Designing a nanobody against an EVE domain-containing protein

How does one binding surface complement acidic, basic and nonpolar groups at once? This site on an EVE domain-containing protein presents all three, mostly on loops with exposed backbone. A binder must cover the nonpolar patches while replacing the water it strips from polar groups. The structures and binding effects here are model predictions, and experiments might show otherwise.

Target sequence: MTTIDVMTTADNSASSAAHRYWLMKSEPDECSIDDALAASGATVPWTGVRNYQARNFMRDEMRIGDGVLFYHSSCPEPGIAGIAEVASGTRTDPTQFDPQSPYVDPKSSPDKPRWLLLDVKALRKTRLLSLGELREHAELANLKVLQRGNRLSITEVDKVDWDCILNLLA

Starting nanobody: QVQLQESGGGLVQPGGSLRLSCIASGRNISDSNFGWFRQVPGKERTFVSGIRDDGDETYYVNSVKGRFTISRDRAKNTVYLQMNSLKPEDTAVYYCAAFRPPSPKGYWGQGTQVTVSS

Predicted complex (target, then binder):
Amino acid sequence: MTTIDVMTTADNSASSAAHRYWLMKSEPDECSIDDALAASGATVPWTGVRNYQARNFMRDEMRIGDGVLFYHSSCPEPGIAGIAEVASGTRTDPTQFDPQSPYVDPKSSPDKPRWLLLDVKALRKTRLLSLGELREHAELANLKVLQRGNRLSITEVDKVDWDCILNLLA
Amino acid sequence: QVQLQESGGGLVQPGGSLRLSCIASGRNISDSNFGWFRQVPGKERTFVSGIRDDGDETYYVNSVKGRFTISRDRAKNTVYLQMNSLKPEDTAVYYCAAFRPPSPKGYWGQGTQVTVSS
């Protein structure tokens, strides 16, 4: 995928934003890159987000076509396991209203839902670029997933880091 | 793997109190959301109380508000449910759950029995 930072067409009013890039954590016992690729249309609904900052990224900043690093977390070999893309805008996450779901939120209502989901389309499985290997690359020192104390399941990835990671995955 | 272990259940008279504990082990899941659920035999397991990782916001089903308090100790990887003013209808097996997105299943404990009777 090519990043287009300069869009020089005659229509500058509506269209010139470059795609952004994200890292999204998934526990592979729950949804691995292989599970996502096997889903209908290779697309999974990203349910269960219950962090306001992550919800706000999905609502306000993530756009269809943004690049996604599919990151396996909370597993023996954590790391980047695939490439995906944002495949939809947000919609209400129905698990917040199900009293049998671990994601239920009794403070939320259908009139003013607190939690959203969007769809993520898996594009390909990669070799595992492990957390350990990521830490060995000084040029990735600012990658949010490597920062001490960062617990967010969705973080933004700068274009420079995205390009670097794609080269390492080649 | 992540394991959750509940404790603190037992027999108590109406109006009494119990404190349940849920200790998580296996991996550091201090950044997880946690919930307590309860199940009466022959019924589906239903939500009682939860605590979110983000700011430790707490939630309660209406029937326990003001009587139950959920809290967490991140250093001990433990979640608590303080149950006061217990009623016979609080009798159930209580389960602890931990979850993070996109995790449709979550992690569940084995349960601890709470019995409220004269």

Numbering runs sequentially along each chain, without an antibody scheme. Target residues are labelled as such, and all others belong to the binder. Each candidate is made from the current lead, initially the starting nanobody.

Candidate 1. The variant carrying T58S in CDR2 and Y107F in CDR3 is predicted to bind about as well as the current lead. Position 58 hydrogen-bonds to target K107 through its backbone, and serine preserves that bond. F107 gives up a hydrogen bond to target E27 but rests against target E27, D29 and E30. This packing may offset the losses, which include the D53 salt bridge to target R151. Neither mutation is kept.

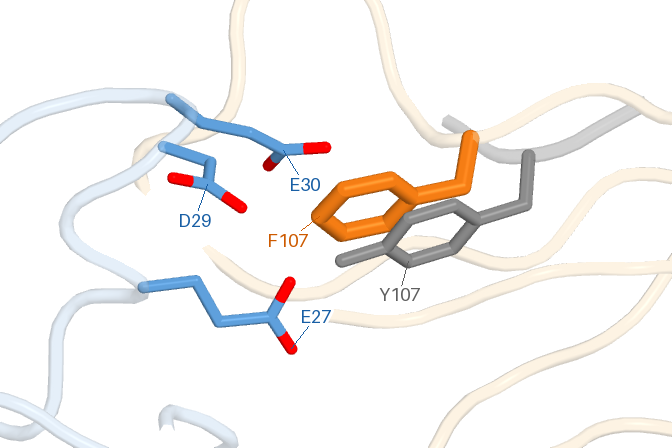
Y107F beside target E27, D29 and E30, with the old side chain in gray, the new one in orange and target residues in blue. Only one of the repeated predictions is pictured each time, with dashes for its possible hydrogen bonds; only those that persist from model to model count as bonds in the text.

Candidate 2. Against the current lead, the S103M variant wins on predicted affinity. This CDR3 serine hydrogen-bonds to target E30. Methionine loses that bond but lies against both target E27 and E30, keeping the backbone hydrogen bond to target Y103. Glutamate has nonpolar carbons beneath its charged tip, and covering them may be worth more than one exposed hydrogen bond. S103M is carried forward.

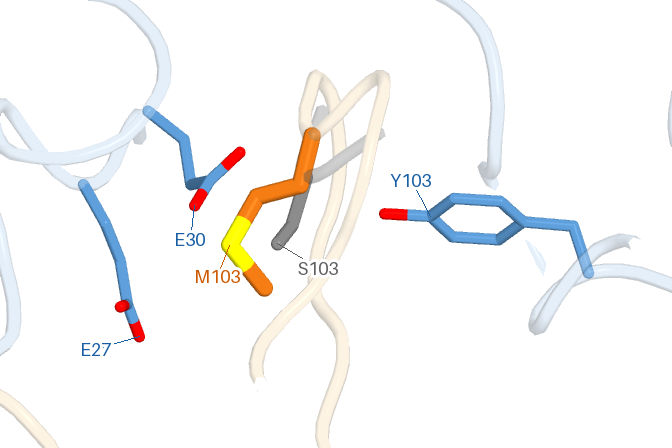
S103M with target E27, E30 and Y103.

Candidate 3. R52K on the binder sends predicted binding far below that of the current lead. In CDR2, R52 lies against target R50 and W115 and forms a salt bridge with target D105, despite the nearby positive charges of target R50 and R114. The lysine variant cannot be placed reliably on the target, so its contacts are unknown. Positive charge alone seems insufficient here, and arginine stays.

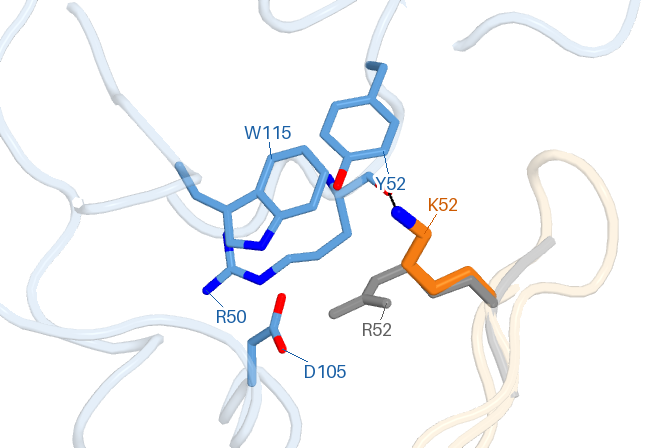
R52K with target R50, Y52, D105 and W115.

Candidate 4. The M103T variant is expected to lose affinity for the target. Threonine restores a hydrogen bond to target E30 and touches target Y103, but this position loses its contact with target E27 and its backbone bond to target Y103. Serine and threonine both trail methionine, suggesting that nonpolar reach matters more here than a hydroxyl. M103 is retained.

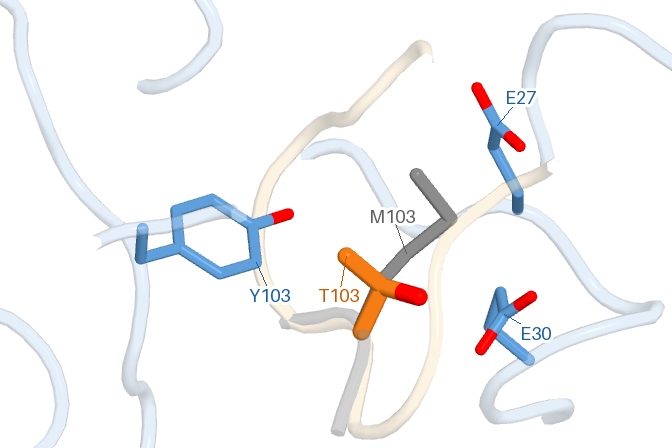
M103T with target E27, E30 and Y103.

Candidate 5. Within the binder, Y59T and F99G together increase predicted affinity. In CDR2, T59 touches target P106 and K107, where tyrosine touches only the proline. In CDR3, glycine removes a ring that lies against target P102 and Y103, leaving only a glancing contact with the latter. Elsewhere, N33 and R52 gain contacts with target R50, while R52 loses its salt bridge. This comparison cannot divide the credit between the mutations, and both are carried forward.

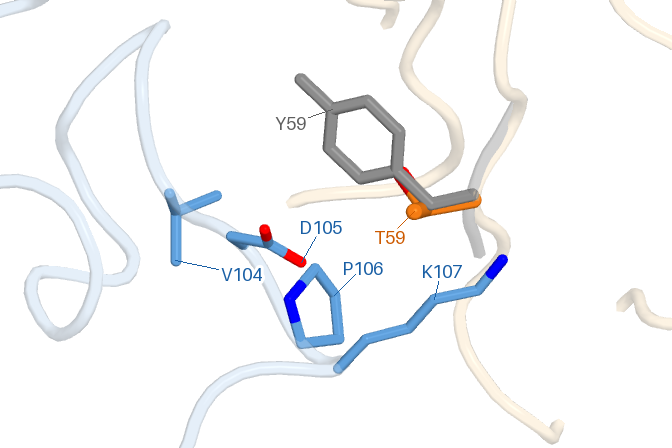
Y59T with target V104, D105, P106 and K107.

Candidate 6. The R52E variant is predicted to bind the target less well. Reversing the charge turns a repulsion with target R114 into a salt bridge, but puts a carboxylate near target D105. It also removes the hydrogen bond to the backbone of target R50 and the packing against target R50, Y52 and W115. These costs apparently outweigh the new ion pair, so the mutation is dropped.

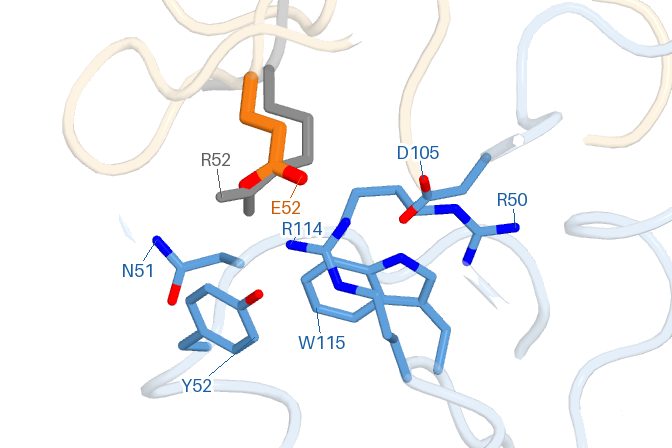
R52E with target R50, N51, Y52, D105, R114 and W115.

Candidate 7. Against the current lead, the I29V variant roughly ties on computed affinity. Neither side chain at this CDR1 position makes a lasting contact with the target, which may explain why removing one carbon matters little. Several contacts shift elsewhere without a net benefit, and I29 stays.

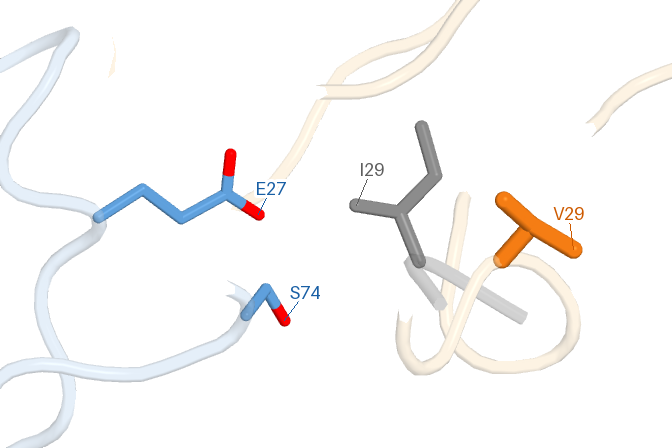
I29V with target E27 and S74.

Candidate 8. A97F on the binder brings predicted binding down relative to the current lead. At the base of CDR3, alanine only grazes target P102, whereas phenylalanine presses against it. That added contact does not explain the decline. The ring may disturb its neighbours, since N33 loses contact with target R50. Alanine is retained.

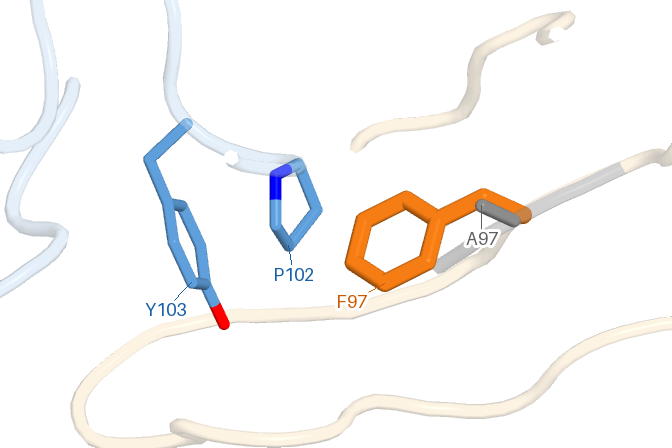
A97F with target P102 and Y103.

Candidate 9. The P101Q variant is expected to lose affinity. Glutamine preserves this CDR3 position's packing against target G48 and V49 and adds packing and a hydrogen bond with target S153, so the contacts alone do not account for the result. Proline restricts backbone rotation, and a looser loop may pay more entropy on binding. P101 stays.

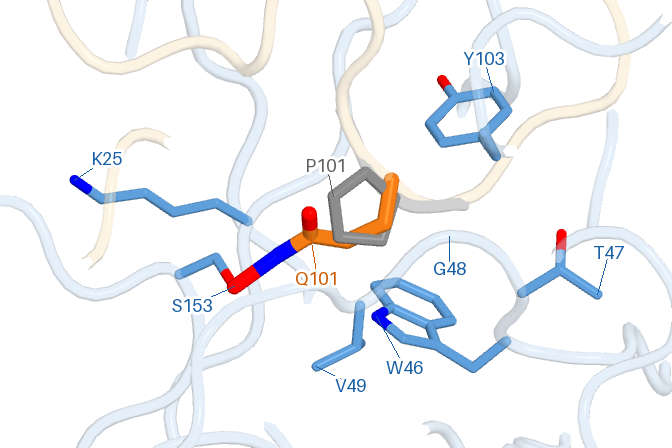
P101Q with target K25, W46, T47, G48, V49, Y103 and S153.

Candidate 10. Within the binder, the G99F mutation greatly decreases predicted affinity. The restored ring again meets target P102 and Y103, but N33 loses contact with target R50, and M103 stops packing against target Y103. Because T59 remains, this reversal isolates position 99 and supports a real contribution from glycine in candidate 5. Glycine may leave room for neighbours or allow a more suitable loop shape, and it is kept.

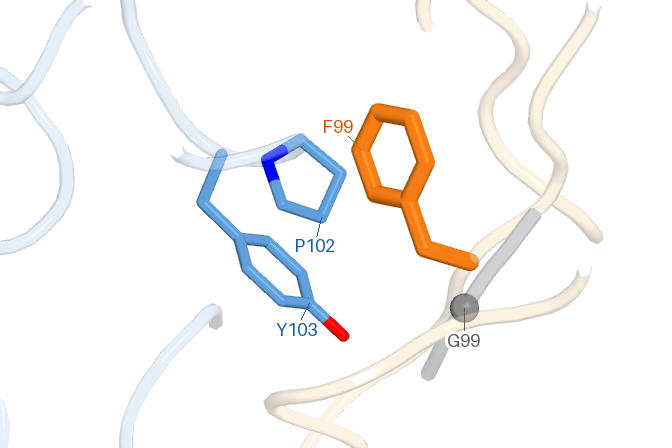
G99F with target P102 and Y103.

Candidate 11. The K105G variant is predicted to bind the target better. K105 in CDR3 hydrogen-bonds to target E30 through its backbone, with no salt bridge from its side chain. Glycine loses that bond and merely brushes target P102. However, binder P102 now reaches target V44, and Y107 gains a hydrogen bond to target E30. The benefit plausibly comes from letting the surrounding loop settle. K105G is carried forward.

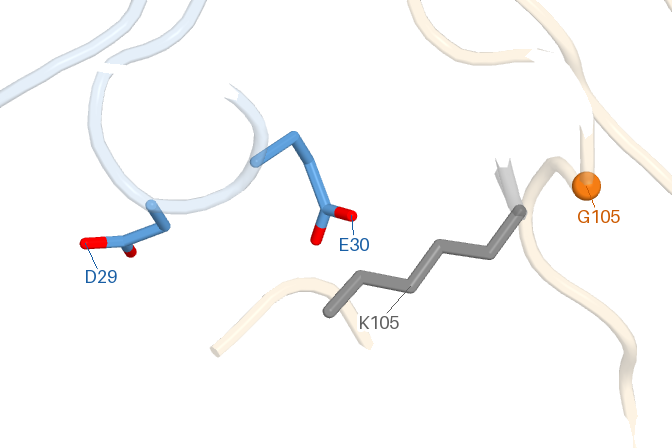
K105G with target D29 and E30.

Candidate 12. Against the current lead, the P104N variant loses on predicted affinity. This CDR3 proline only skims target T47, S101, P102 and Y103. Asparagine gains a backbone hydrogen bond to target E30, but binder P102 loses its packing against target V44, as does M103 against target E30. P104 probably helps position those neighbours, and it stays.

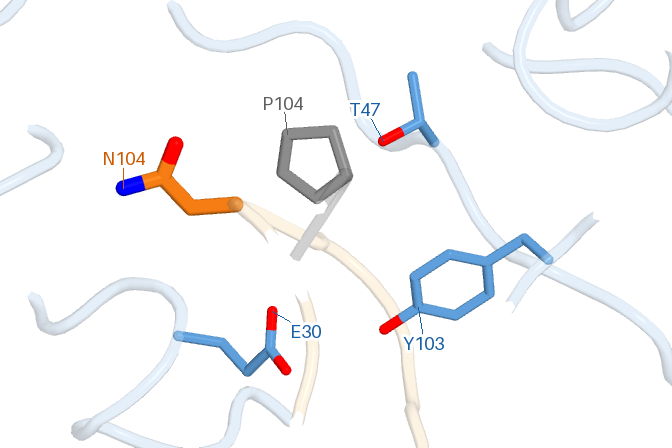
P104N with target E30, T47 and Y103.

Candidate 13. P102M on the binder leaves predicted binding about level with the current lead. Like proline, methionine at this CDR3 position nestles against target S26, C31, V44 and W46 and hydrogen-bonds through its backbone to target T47. It also reaches target P45, but N33 and R52 lose packing against target R50. The gains and losses may cancel, and proline is retained.

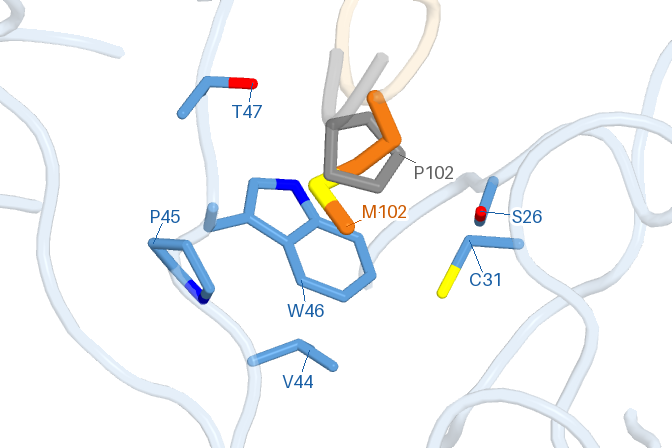
P102M with target S26, C31, V44, P45, W46 and T47.

Candidate 14. The N33I variant is expected to gain affinity for the target. Asparagine at this CDR1 position touches target R50. Isoleucine keeps that contact and adds target Y103, with no contact changes elsewhere. A branched hydrocarbon probably suits the arginine's carbon chain and the tyrosine's ring better than an amide, which is costly to remove from water. N33I is carried forward.

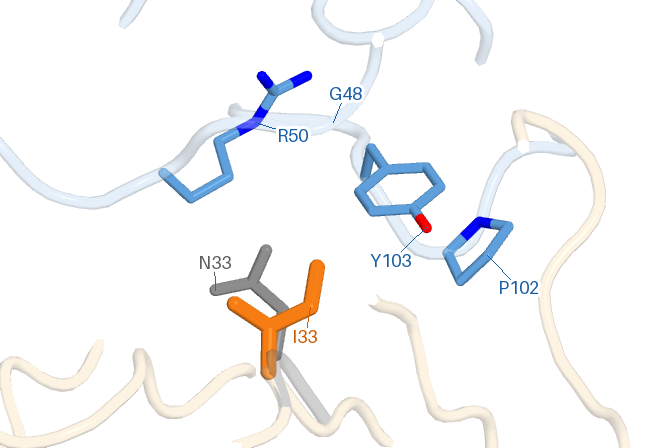
N33I with target G48, R50, P102 and Y103.

Candidate 15. Within the binder, the R52S mutation decreases predicted affinity. Serine removes the repulsion with target R114 but makes no persistent contact, forfeiting the hydrogen bond to the backbone of target R50 and the packing against target R50 and W115. Taken with lysine and glutamate, this suggests that the site favors arginine's long reach and flat, hydrogen-bonding guanidinium group. R52 stays.

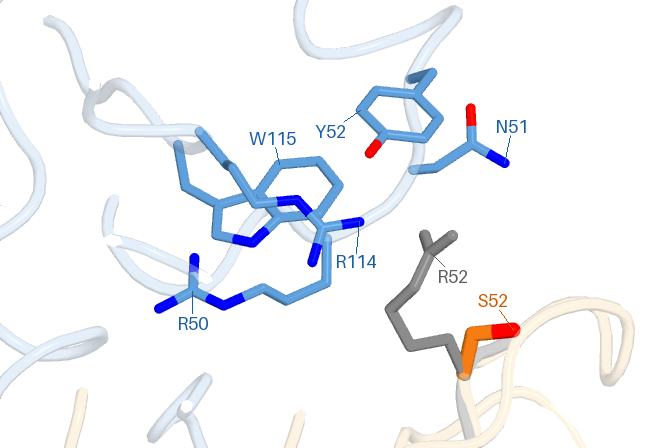
R52S with target R50, N51, Y52, R114 and W115.

Candidate 16. The S32Y variant is predicted to bind about as well as the current lead. Serine in CDR1 has no stable target partner, while tyrosine lies against target E27 and hydrogen-bonds to it. Meanwhile, binder R27 loses its salt bridge to target D29 and its bond to the backbone of target S74. One set of polar contacts seems to replace another, and the mutation is not kept.

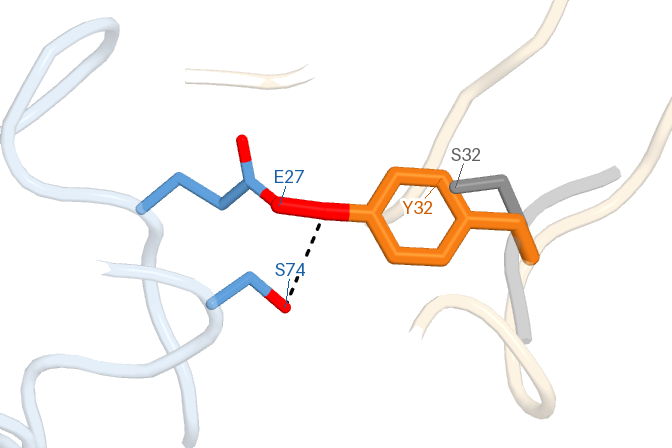
S32Y with target E27 and S74.

Candidate 17. Against the current lead, the S30T variant essentially ties on modelled affinity. Neither residue at this CDR1 position engages the target consistently, and no other contacts change. The extra methyl group appears to have nothing to act on, so serine remains.

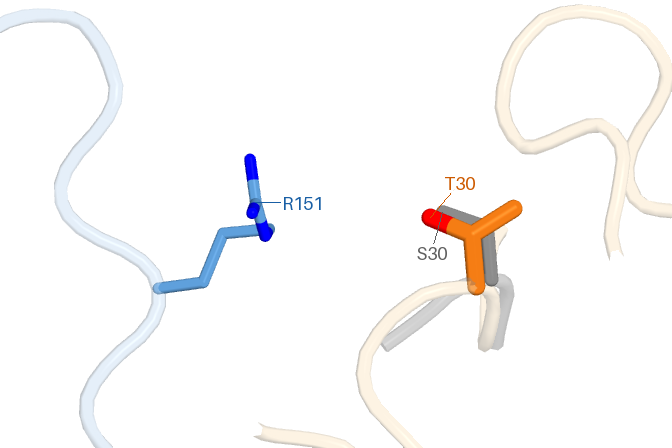
S30T with target R151.

Candidate 18. G99Y on the binder takes predicted binding sharply down from the current lead. Glycine sits just within reach of target Y103, while the tyrosine variant yields no dependable bound arrangement to inspect. Together with phenylalanine, the result suggests that an aromatic ring here interferes with the fit of CDR3. Glycine is retained.

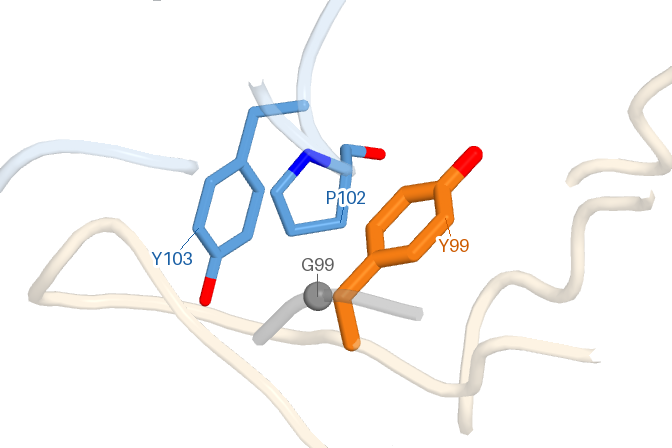
G99Y with target P102 and Y103.

The best design overall is candidate 14, which carries N33I, Y59T, F99G, S103M and K105G. It is predicted to bind far better than the starting nanobody, and its interface is modelled with confidence.

Final nanobody: QVQLQESGGGLVQPGGSLRLSCIASGRNISDSIFGWFRQVPGKERTFVSGIRDDGDETTYVNSVKGRFTISRDRAKNTVYLQMNSLKPEDTAVYYCAAGRPPMPGGYWGQGTQVTVSS

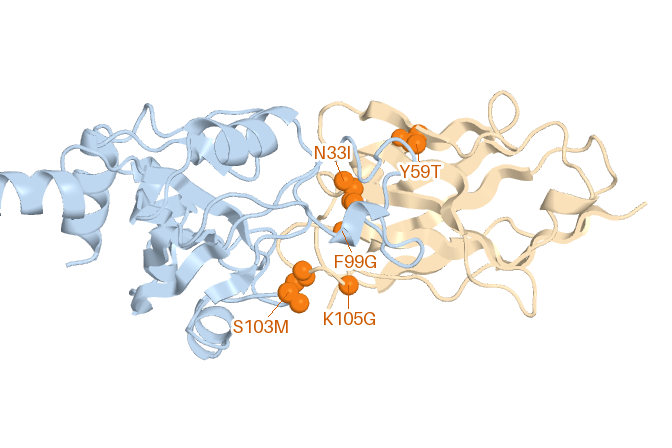
The final complex, with the target in pale blue, the binder in pale orange and side chains that differ from the start as orange spheres.

What does this target want from a binder? The predictions favor a CDR3 that fits closely against its surface. R100 forms a salt bridge with target E27, and Y107 hydrogen-bonds to target E27 and E30. Between them, proline is preferred to the polar replacements tried at 101 and 104, position 102 accepts either proline or methionine, and 103 favors a long nonpolar side chain. Glycine is favored at 99 and 105, probably for the room or backbone freedom it provides.

Outside CDR3, the predictions favor isoleucine at 33 and arginine at 52, both against target R50. T59 meets target P106 and K107, although its separate contribution is untested. Also untested are the salt bridges from R27 and E57 to target D29 and R114, respectively, and the framework aromatics F37, F47 and W108, which together cover target P102, V104 and P106. The mutations tried at 29, 30 and 32 offer no clear predicted gain. The predictions argue against aromatic bulk at 97 and especially 99, against replacing R52, and against giving up P101, M103 or P104 for a new hydrogen bond.